# Minibinder mutations against a Saccharothrix alpha/beta fold hydrolase

The target is an alpha/beta fold hydrolase from Saccharothrix.

Target sequence: MPTRNSGVVVFAHDGEPERRVAEALQREHVGTVLVDLGGVDQGSGGSGSDVPVLAGRLAAVVDWLADQPATGGNPVGLFGADGGAAVALVVAAERPAAVRAVVSVGGHPDRAEDALTRVLAPALLVLEEGDEHPAAHQRVEVVPGAGRLAGEPDALDRVIRLASRWFHHHVGTAPVAPPTS

Starting binder sequence: MEEFPEDAERYLRVEMFLDDERQIIDIWKSDGGFAIRIRPLPEGEEFRPRLWKRFPSLAEAFDFAFEVIRER

Co-folded model of the target and the binder:
């Protein structure tokens, strides 16, 4: 029996910022899957060396959701902040048929430019003020404090609104009428 | 009695909120495989070995977790 959720958003890591975004989506009847990817520290800059391993773990969750009768019909979005930002982008690039939307917050997405050029899904990149913008064509929003959401309540509130609108637009509305072209 | 593998280390924790229901799956890696624990335990399910199994792949661990959740 399929879920009654309009879509599902999978989160790289389950920190307080991710939980706050998930709670906002849950109020809109979007399913959420928060994943503590384990392994090395995600919040301090182990980026690059750990990304392929963590992307493999997150992709396994995405693949599993696609294979289950309950969730296989749901559009899937990905959210990643800080250490999870590049992981989400890599998974979106590696699973173009499964991933319908991506939100990436902080985490220096310019370091994931190879993945960004391969992401087919609509992607929102939320950058810290002063961070280098990637060359790719994704939508960019600059939010002061985006690089450290746990300590920046105003930035987190902004990210919650941006992410909720993005996922509602691309994931949270199941088409009953003809699909968008 | 079957025991939680002492060599197991946390590998993934998955918290799902679907159909207004929350399920938590802990996946642990032990030598040669994966083990899972589902929290909270399903009503009527024993905490015993049926919820602590070793799997050769992550996909198989997820499939088992889904089967247990569906039986709730």
């Amino acid at each position: 029996m399929p879920t009654r959720n309009s879509g599902v958003v999978v989160f790289a890591h389950d920190g307080e910022p991710e939980r706050r975004v998930a709670e906002a989506l849950q109020r809109e009847h979007v399913g959420t899957v928060l994943v503590d990817l384990g392994g090395v520290d995600q919040g301090s800059g182990g980026s690059g060396s750990d990304v392929p391993v963590l992307a493999g773990r997150l992709a396994a969750v995405v693949d599993w959701l696609a294979d289950q009768p309950a969730t296989g019909g749901n559009p899937v979005g990905l959210f990643g902040a800080d250490g999870g930002a590049a992981v989400a982008l890599v998974v979106a690039a590696e699973r173009p048929a499964a991933v319908r939307a991506v939100v990436s917050v902080g985490g220096h997405p310019d370091r994931a430019e190879d993945a960004l050029t391969r992401v087919l899904a609509p992607a929102l990149l939320v950058l810290e003020e002063g961070d280098e913008h990637p060359a790719a064509h994704q939508r960019v929003e600059v939010v002061p404090g985006a690089g450290r959401l746990a300590g920046e309540p105003d930035a987190l509130d902004r990210v919650i609104r941006l992410a909720s609108r993005w996922f509602h637009h691309h994931v949270g509305t199941a088409p009953v009428a003809p699909p968008t072209s | 009695m079957e025991e939680f593998p002492e060599d197991a280390e946390r590998y993934l924790r998955v918290e799902m909120f679907l159909d207004d229901e929350r399920q938590i799956i802990d996946i642990w890696k032990s030598d040669g495989g994966f083990a899972i624990r589902i929290r909270p335990l399903p009503e009527g399910e024993e905490f015993r070995p049926r919820l602590w199994k070793r799997f050769p792949s992550l996909a198989e661990a997820f499939d088992f977790a889904f089967e247990v959740i569906r039986e709730r």

All structures and binding effects here are computed rather than measured, and they may be mistaken.

## Design 1: R22E

The starting binder is the first parent. Its R22, on strand 2, lies near the like-charged target R19. What does R22E mean for target engagement?

Result: No change is predicted, and the parent stays. E22 finds no lasting partner, which suggests that the repulsion it removes costs little.

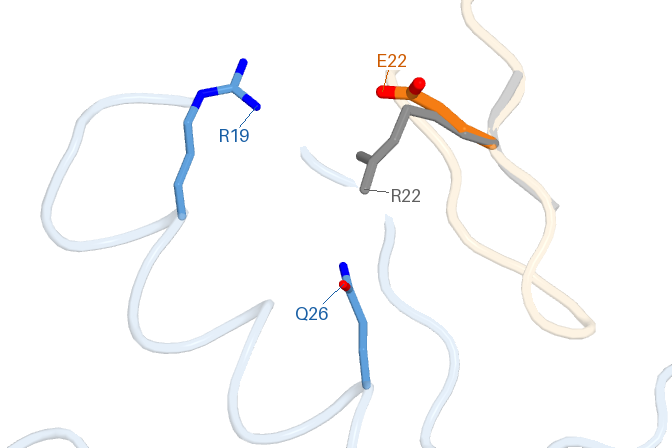
R22E near target R19 and Q26, with the old side chain gray, the new one orange and target residues blue. Here and below, any dashes link polar atoms that lie close in one sampled model; the text goes by what most predictions agree on, which may be fewer bonds.

## Design 2: E15Y

Binder E15, on strand 1, forms a salt bridge with target R19 and a backbone hydrogen bond with target L34. Does E15Y leave binding intact?

Result: No, it impairs predicted binding and is dropped. Y15 keeps the backbone bond and rests against target D14 and L34, but the salt bridge is gone, as is one between binder R13 and target D14. The bulky ring may disturb this polar patch.

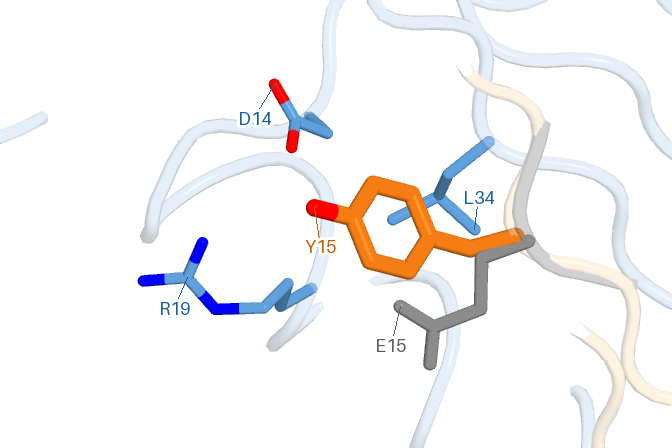
E15Y with target D14, R19 and L34.

## Design 3: F66I

F66, on the binder's helix, lies against target W64. Is the F66I version a better binder than the parent?

Result: No, they are predicted to be on par, so the parent stays. I66 also touches target W64, suggesting that this contact does not need an aromatic ring.

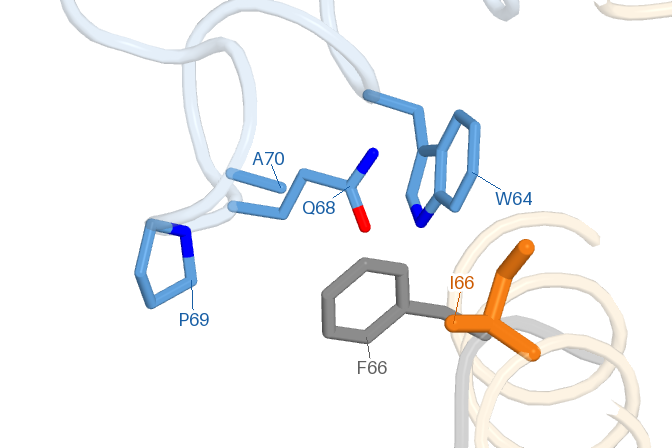
F66I with target W64, Q68, P69 and A70.

## Design 4: L58V+F62D

On the binder's helix, L58 touches target A60, while F62 covers target V61 and W64. Is L58V+F62D a gain, a loss or a wash?

Result: A predicted loss, and neither mutation is kept. V58 only grazes target R57, while D62 forms a salt bridge with it. That charge pair probably cannot replace the nonpolar packing, though the two mutations' effects cannot be separated.

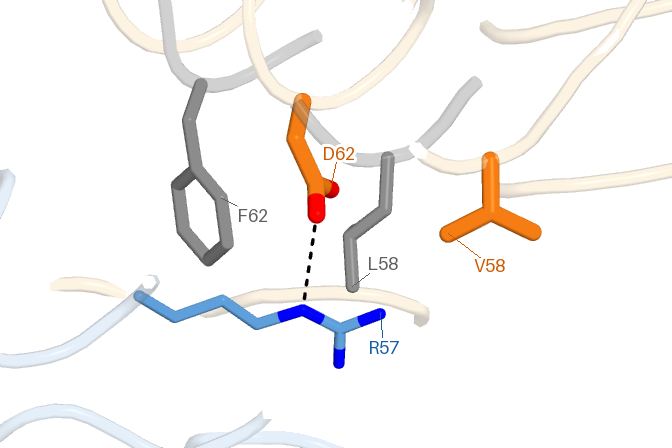
L58V+F62D near target R57, with the old binder laid onto the new pose.

## Design 5: L12V+F62L

Binder L12, on strand 1, meets target L37 and R57, and binder F62 meets target V61 and W64. How does L12V+F62L affect affinity?

Result: There is no discernible effect on predicted affinity, and the parent stays. V12 retains target R57 and L62 retains target W64. Smaller nonpolar side chains apparently suffice in this combination.

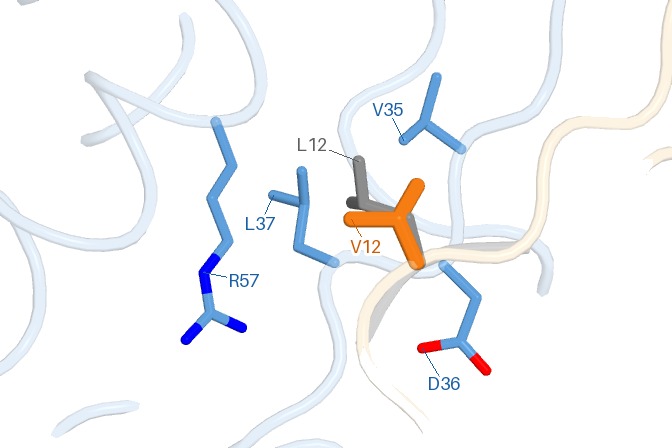
L12V with target V35, D36, L37 and R57.

## Design 6: F66R

The parent still has F66 on its helix, resting on target W64. Is binding tighter or looser after F66R?

Result: Tighter, by prediction, and this design becomes the parent. R66 lies along Q68 and P69 in a target loop. Binder V14 also gains contact with target V61, and binder L18 with target T3 and T71. Arginine's long chain and polar tip may suit this loop better than phenylalanine or isoleucine does.

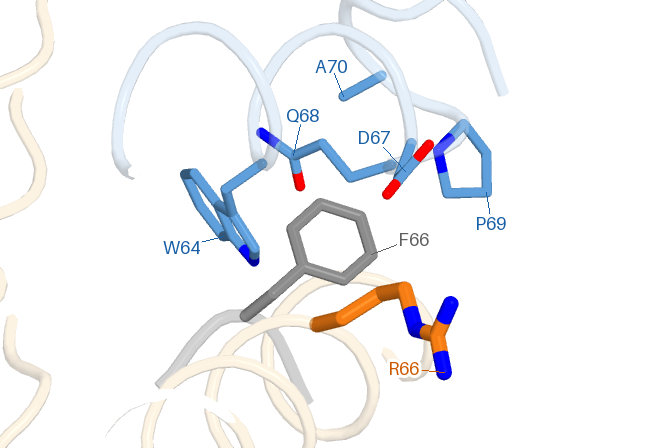
F66R with target W64, D67, Q68, P69 and A70.

## Design 7: L12F

In the new parent, L12 on strand 1 sits among target L37, R57 and V61. What follows for target engagement from L12F?

Result: Weaker engagement is predicted, so L12 stays. F12 touches the same residues, but binder R13 loses its salt bridge to target D14, and binder V14 leaves target V61. The larger ring may nudge the strand out of place.

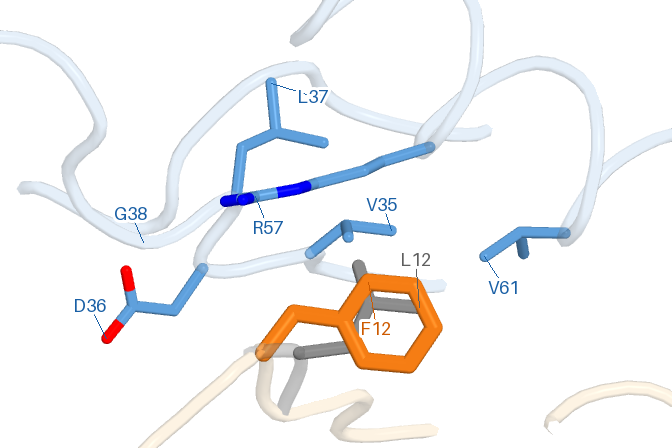
L12F among target residues including L37, R57 and V61.

## Design 8: E15Y+I69T

Binder E15 pairs with target R19, and I69, on the binder's helix, touches target W64. Does binding come through E15Y+I69T intact?

Result: No, modelled binding suffers, and the parent stays. Y15 lies against target D14 and L34 and hydrogen-bonds to the former, which loses its bridge to binder R13. T69 has no stable contact. The earlier E15Y result makes tyrosine a likely contributor, while the share of I69T is unknown.

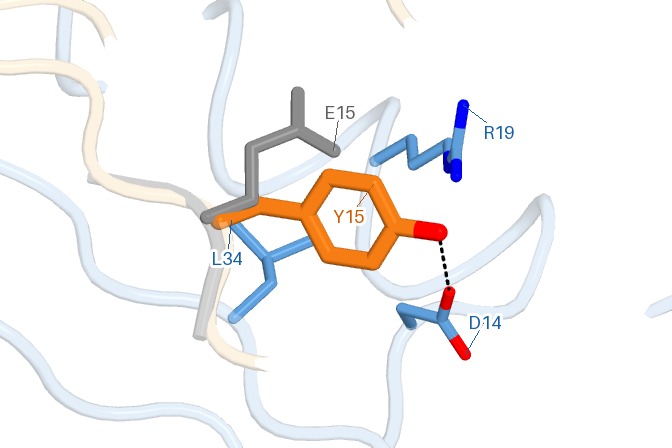
E15Y beside target D14, R19 and L34.

## Design 9: L18Y

Binder L18, at the end of strand 1, touches target T3, G31 and T71. Does the L18Y version bind better than the parent?

Result: No, their predicted binding is comparable, and L18 stays. Y18 touches target N5, V8, G31, A70 and T71, and hydrogen-bonds to the target's N74 and N5 backbone. Binder D19 loses its hold on target T3 and R4, which may offset those gains.

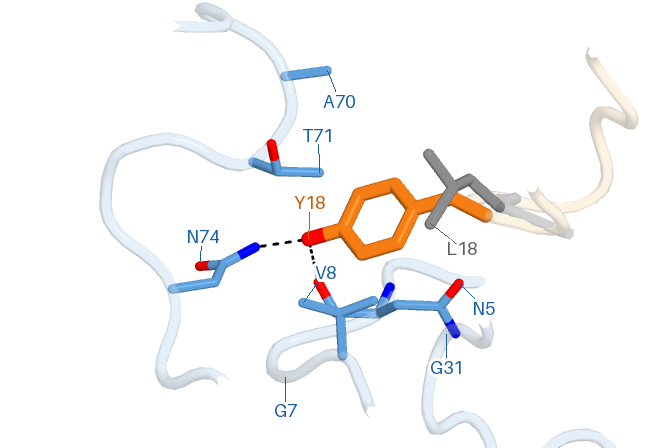
L18Y among target residues including N5, V8, G31, T71 and N74.

## Design 10: D20G

Binder D20 sits in the loop after strand 1 and has no lasting target contact. Gain, loss or wash for D20G?

Result: A computed loss, so D20 stays. G20 makes no steady contact either, while binder L18 and D19 part from target T3, and binder V14 from target V61. Direct contacts do not explain the loss; glycine may make the loop too flexible.

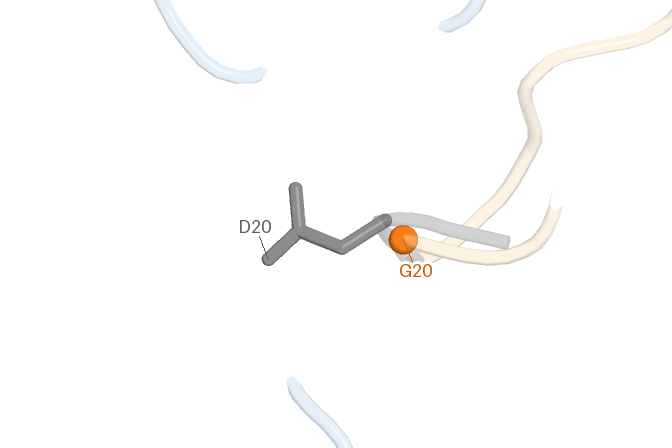
D20G, with no target residue close enough to be drawn.

## Design 11: E15Q+F17Y

On binder strand 1, E15 bridges to target R19 and F17 leans on target Q26. What does E15Q+F17Y do to affinity?

Result: Predicted affinity is about the same, and the parent stays. Y17 still meets target Q26, and the backbone bonds to target L34 and T32 survive. The salt bridges to target R19 and D14 both disappear. Unless Y17 compensates, they seem dispensable, which points to bulk as the trouble with E15Y.

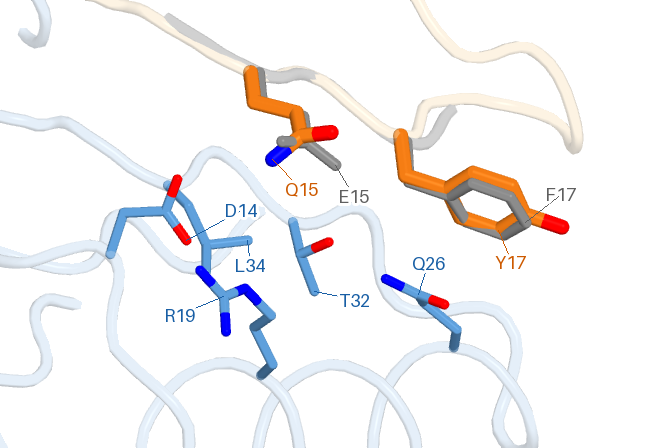
E15Q+F17Y with target D14, R19, Q26, T32 and L34.

## Design 12: V14E+E15Y

Binder V14 rests on the nonpolar target V61, while its strand neighbor E15 pairs with target R19. Tighter or looser binding after V14E+E15Y?

Result: Far looser binding is predicted, and the pair is dropped. The binder cannot be placed reliably, so no contacts can be read. The loss exceeds that of the earlier E15Y designs, suggesting an added cost from pushing a charge against nonpolar surface.

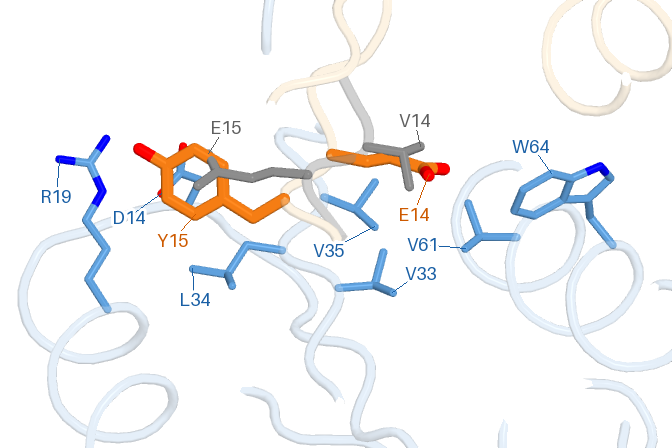
V14E+E15Y among target residues including D14, R19, V61 and W64.

## Design 13: D19N+P49S

Binder loop residue D19 touches target T3 and hydrogen-bonds to the target's R4 backbone and, through its own backbone, to target N5. P49, in another binder loop, has no regular target contact. What is the consequence of D19N+P49S for engagement?

Result: Stronger engagement is predicted, and both mutations join F66R in the parent. N19 keeps the bond to target N5 and adds one to that residue's backbone, while binder L18 trades target T3 for V8. S49 makes no steady contact. A better loop fit is plausible, but neither mutation can be credited alone.

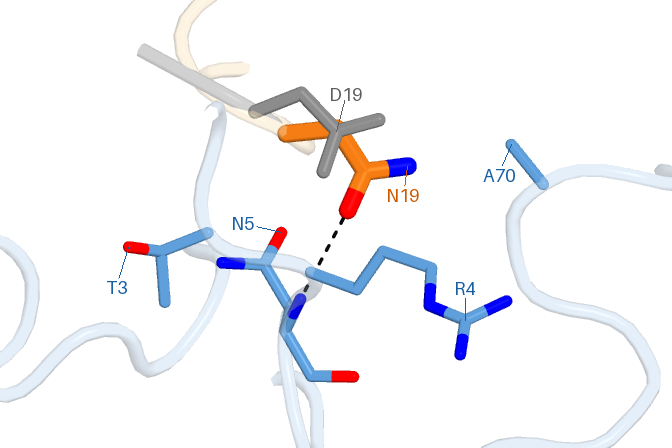
D19N with target T3, R4, N5 and A70.

## Design 14: F62L

In this parent, helix residue F62 touches target A60 and W64, and its backbone hydrogen-bonds to the latter. Does F62L leave binding intact?

Result: No, predicted binding weakens, and F62 stays. L62 keeps these contacts, but binder A65 loses target W64 and binder L18 loses target V8. Leucine is tolerated alongside L12V in the starting binder, so the ring's advantage seems to depend on its surroundings.

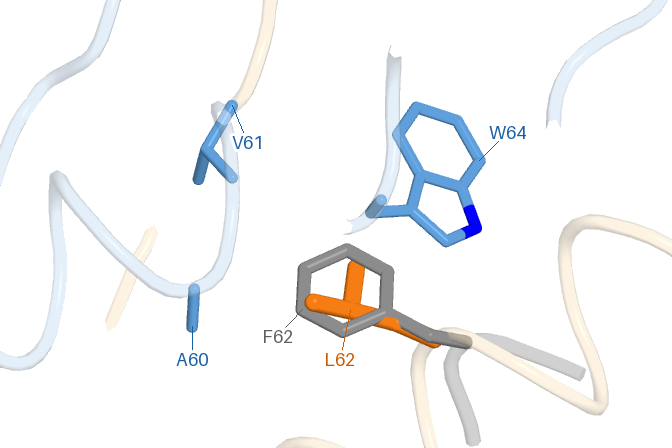
F62L with target A60, V61 and W64.

## Design 15: L18I

Binder L18, on strand 1, now nestles among target V8, G31 and T71. Is the L18I version a better binder than the parent?

Result: No, the prediction puts them level, and L18 stays. I18 meets the same residues, so this site seems to accept several hydrophobic shapes.

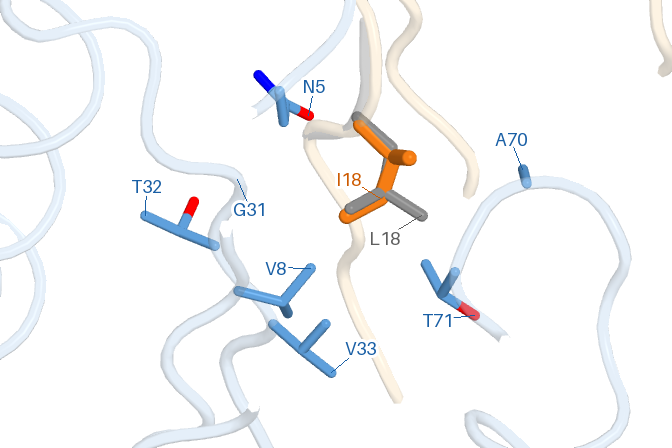
L18I among target residues including V8, G31 and T71.

## Design 16: Y11L+L18I

Binder Y11, on strand 1, lies against target R57 and hydrogen-bonds to it through its own backbone. Binder L18 touches target V8, G31 and T71. Is Y11L+L18I a gain, a loss or a wash?

Result: A large predicted loss, and the parent stays. I18 keeps its contacts, while L11 touches target R57 without the hydrogen bond. Since L18I alone is neutral, Y11L is the likely cause. A flat aromatic ring may hold the arginine in place better than leucine can.

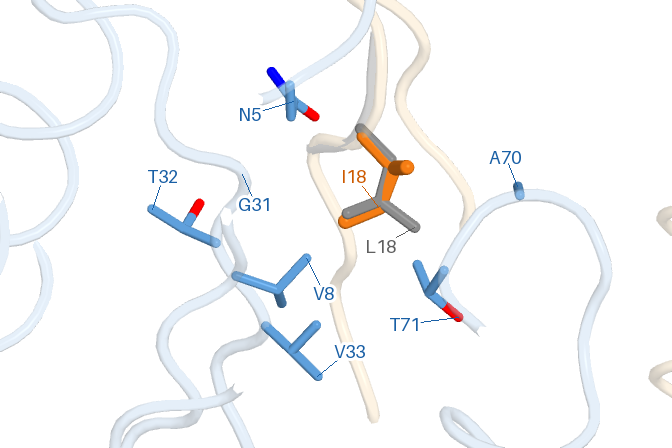
L18I beside target residues including V8, G31 and T71.

## Design 17: Y11L+F62L

Y11 on the binder's strand engages target R57, and F62 on its helix engages target A60 and W64. How does affinity respond to Y11L+F62L?

Result: Predicted affinity falls sharply, and the parent stays. Both leucines keep those partners, but the hydrogen bond to target R57 is lost and binder A65 leaves target W64. The drop exceeds that of F62L alone, again implicating Y11L.

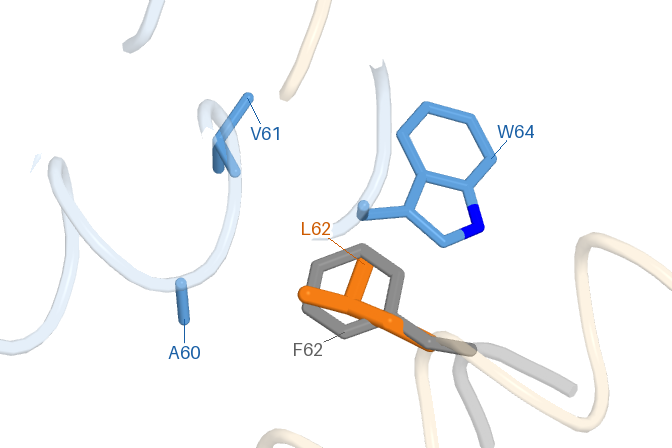
F62L beside target A60, V61 and W64.

## What does this target want from a binder?

The best design overall is design 13, which carries D19N+P49S+F66R. It is predicted to bind far better than the starting binder, with a confidently modelled interface.

Final binder sequence: MEEFPEDAERYLRVEMFLNDERQIIDIWKSDGGFAIRIRPLPEGEEFRSRLWKRFPSLAEAFDFAREVIRER

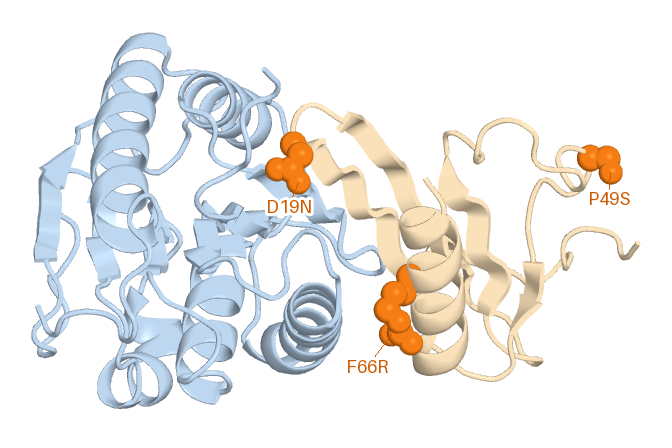
The final complex, with the target pale blue, the binder pale orange and side chains that differ from the start as orange spheres.

The predictions favor a binder strand whose R13, E15 and F17 pair backbone to backbone with target D36, L34 and T32. Along that strand, they favor tyrosine at 11 against target R57, a modest aliphatic side chain at 12, and nonpolar V14 against target V61. Position 15 suits glutamate, or glutamine when paired with F17Y, while 18 accepts leucine, isoleucine or tyrosine.

Target W64 anchors a nonpolar patch, met by binder M16, I25, F62, A65 and I69, with phenylalanine preferred at 62 in the final setting. At the edges, the predictions favor binder R66 beside target Q68, and binder N19 beside target N5, the latter tested only with P49S.

They argue against leucine at binder position 11, bulky rings at 12 or 15, and glycine at 20. On the evidence of paired mutations, they also disfavor acidic side chains at 14 or 62, where the binder meets nonpolar target surface.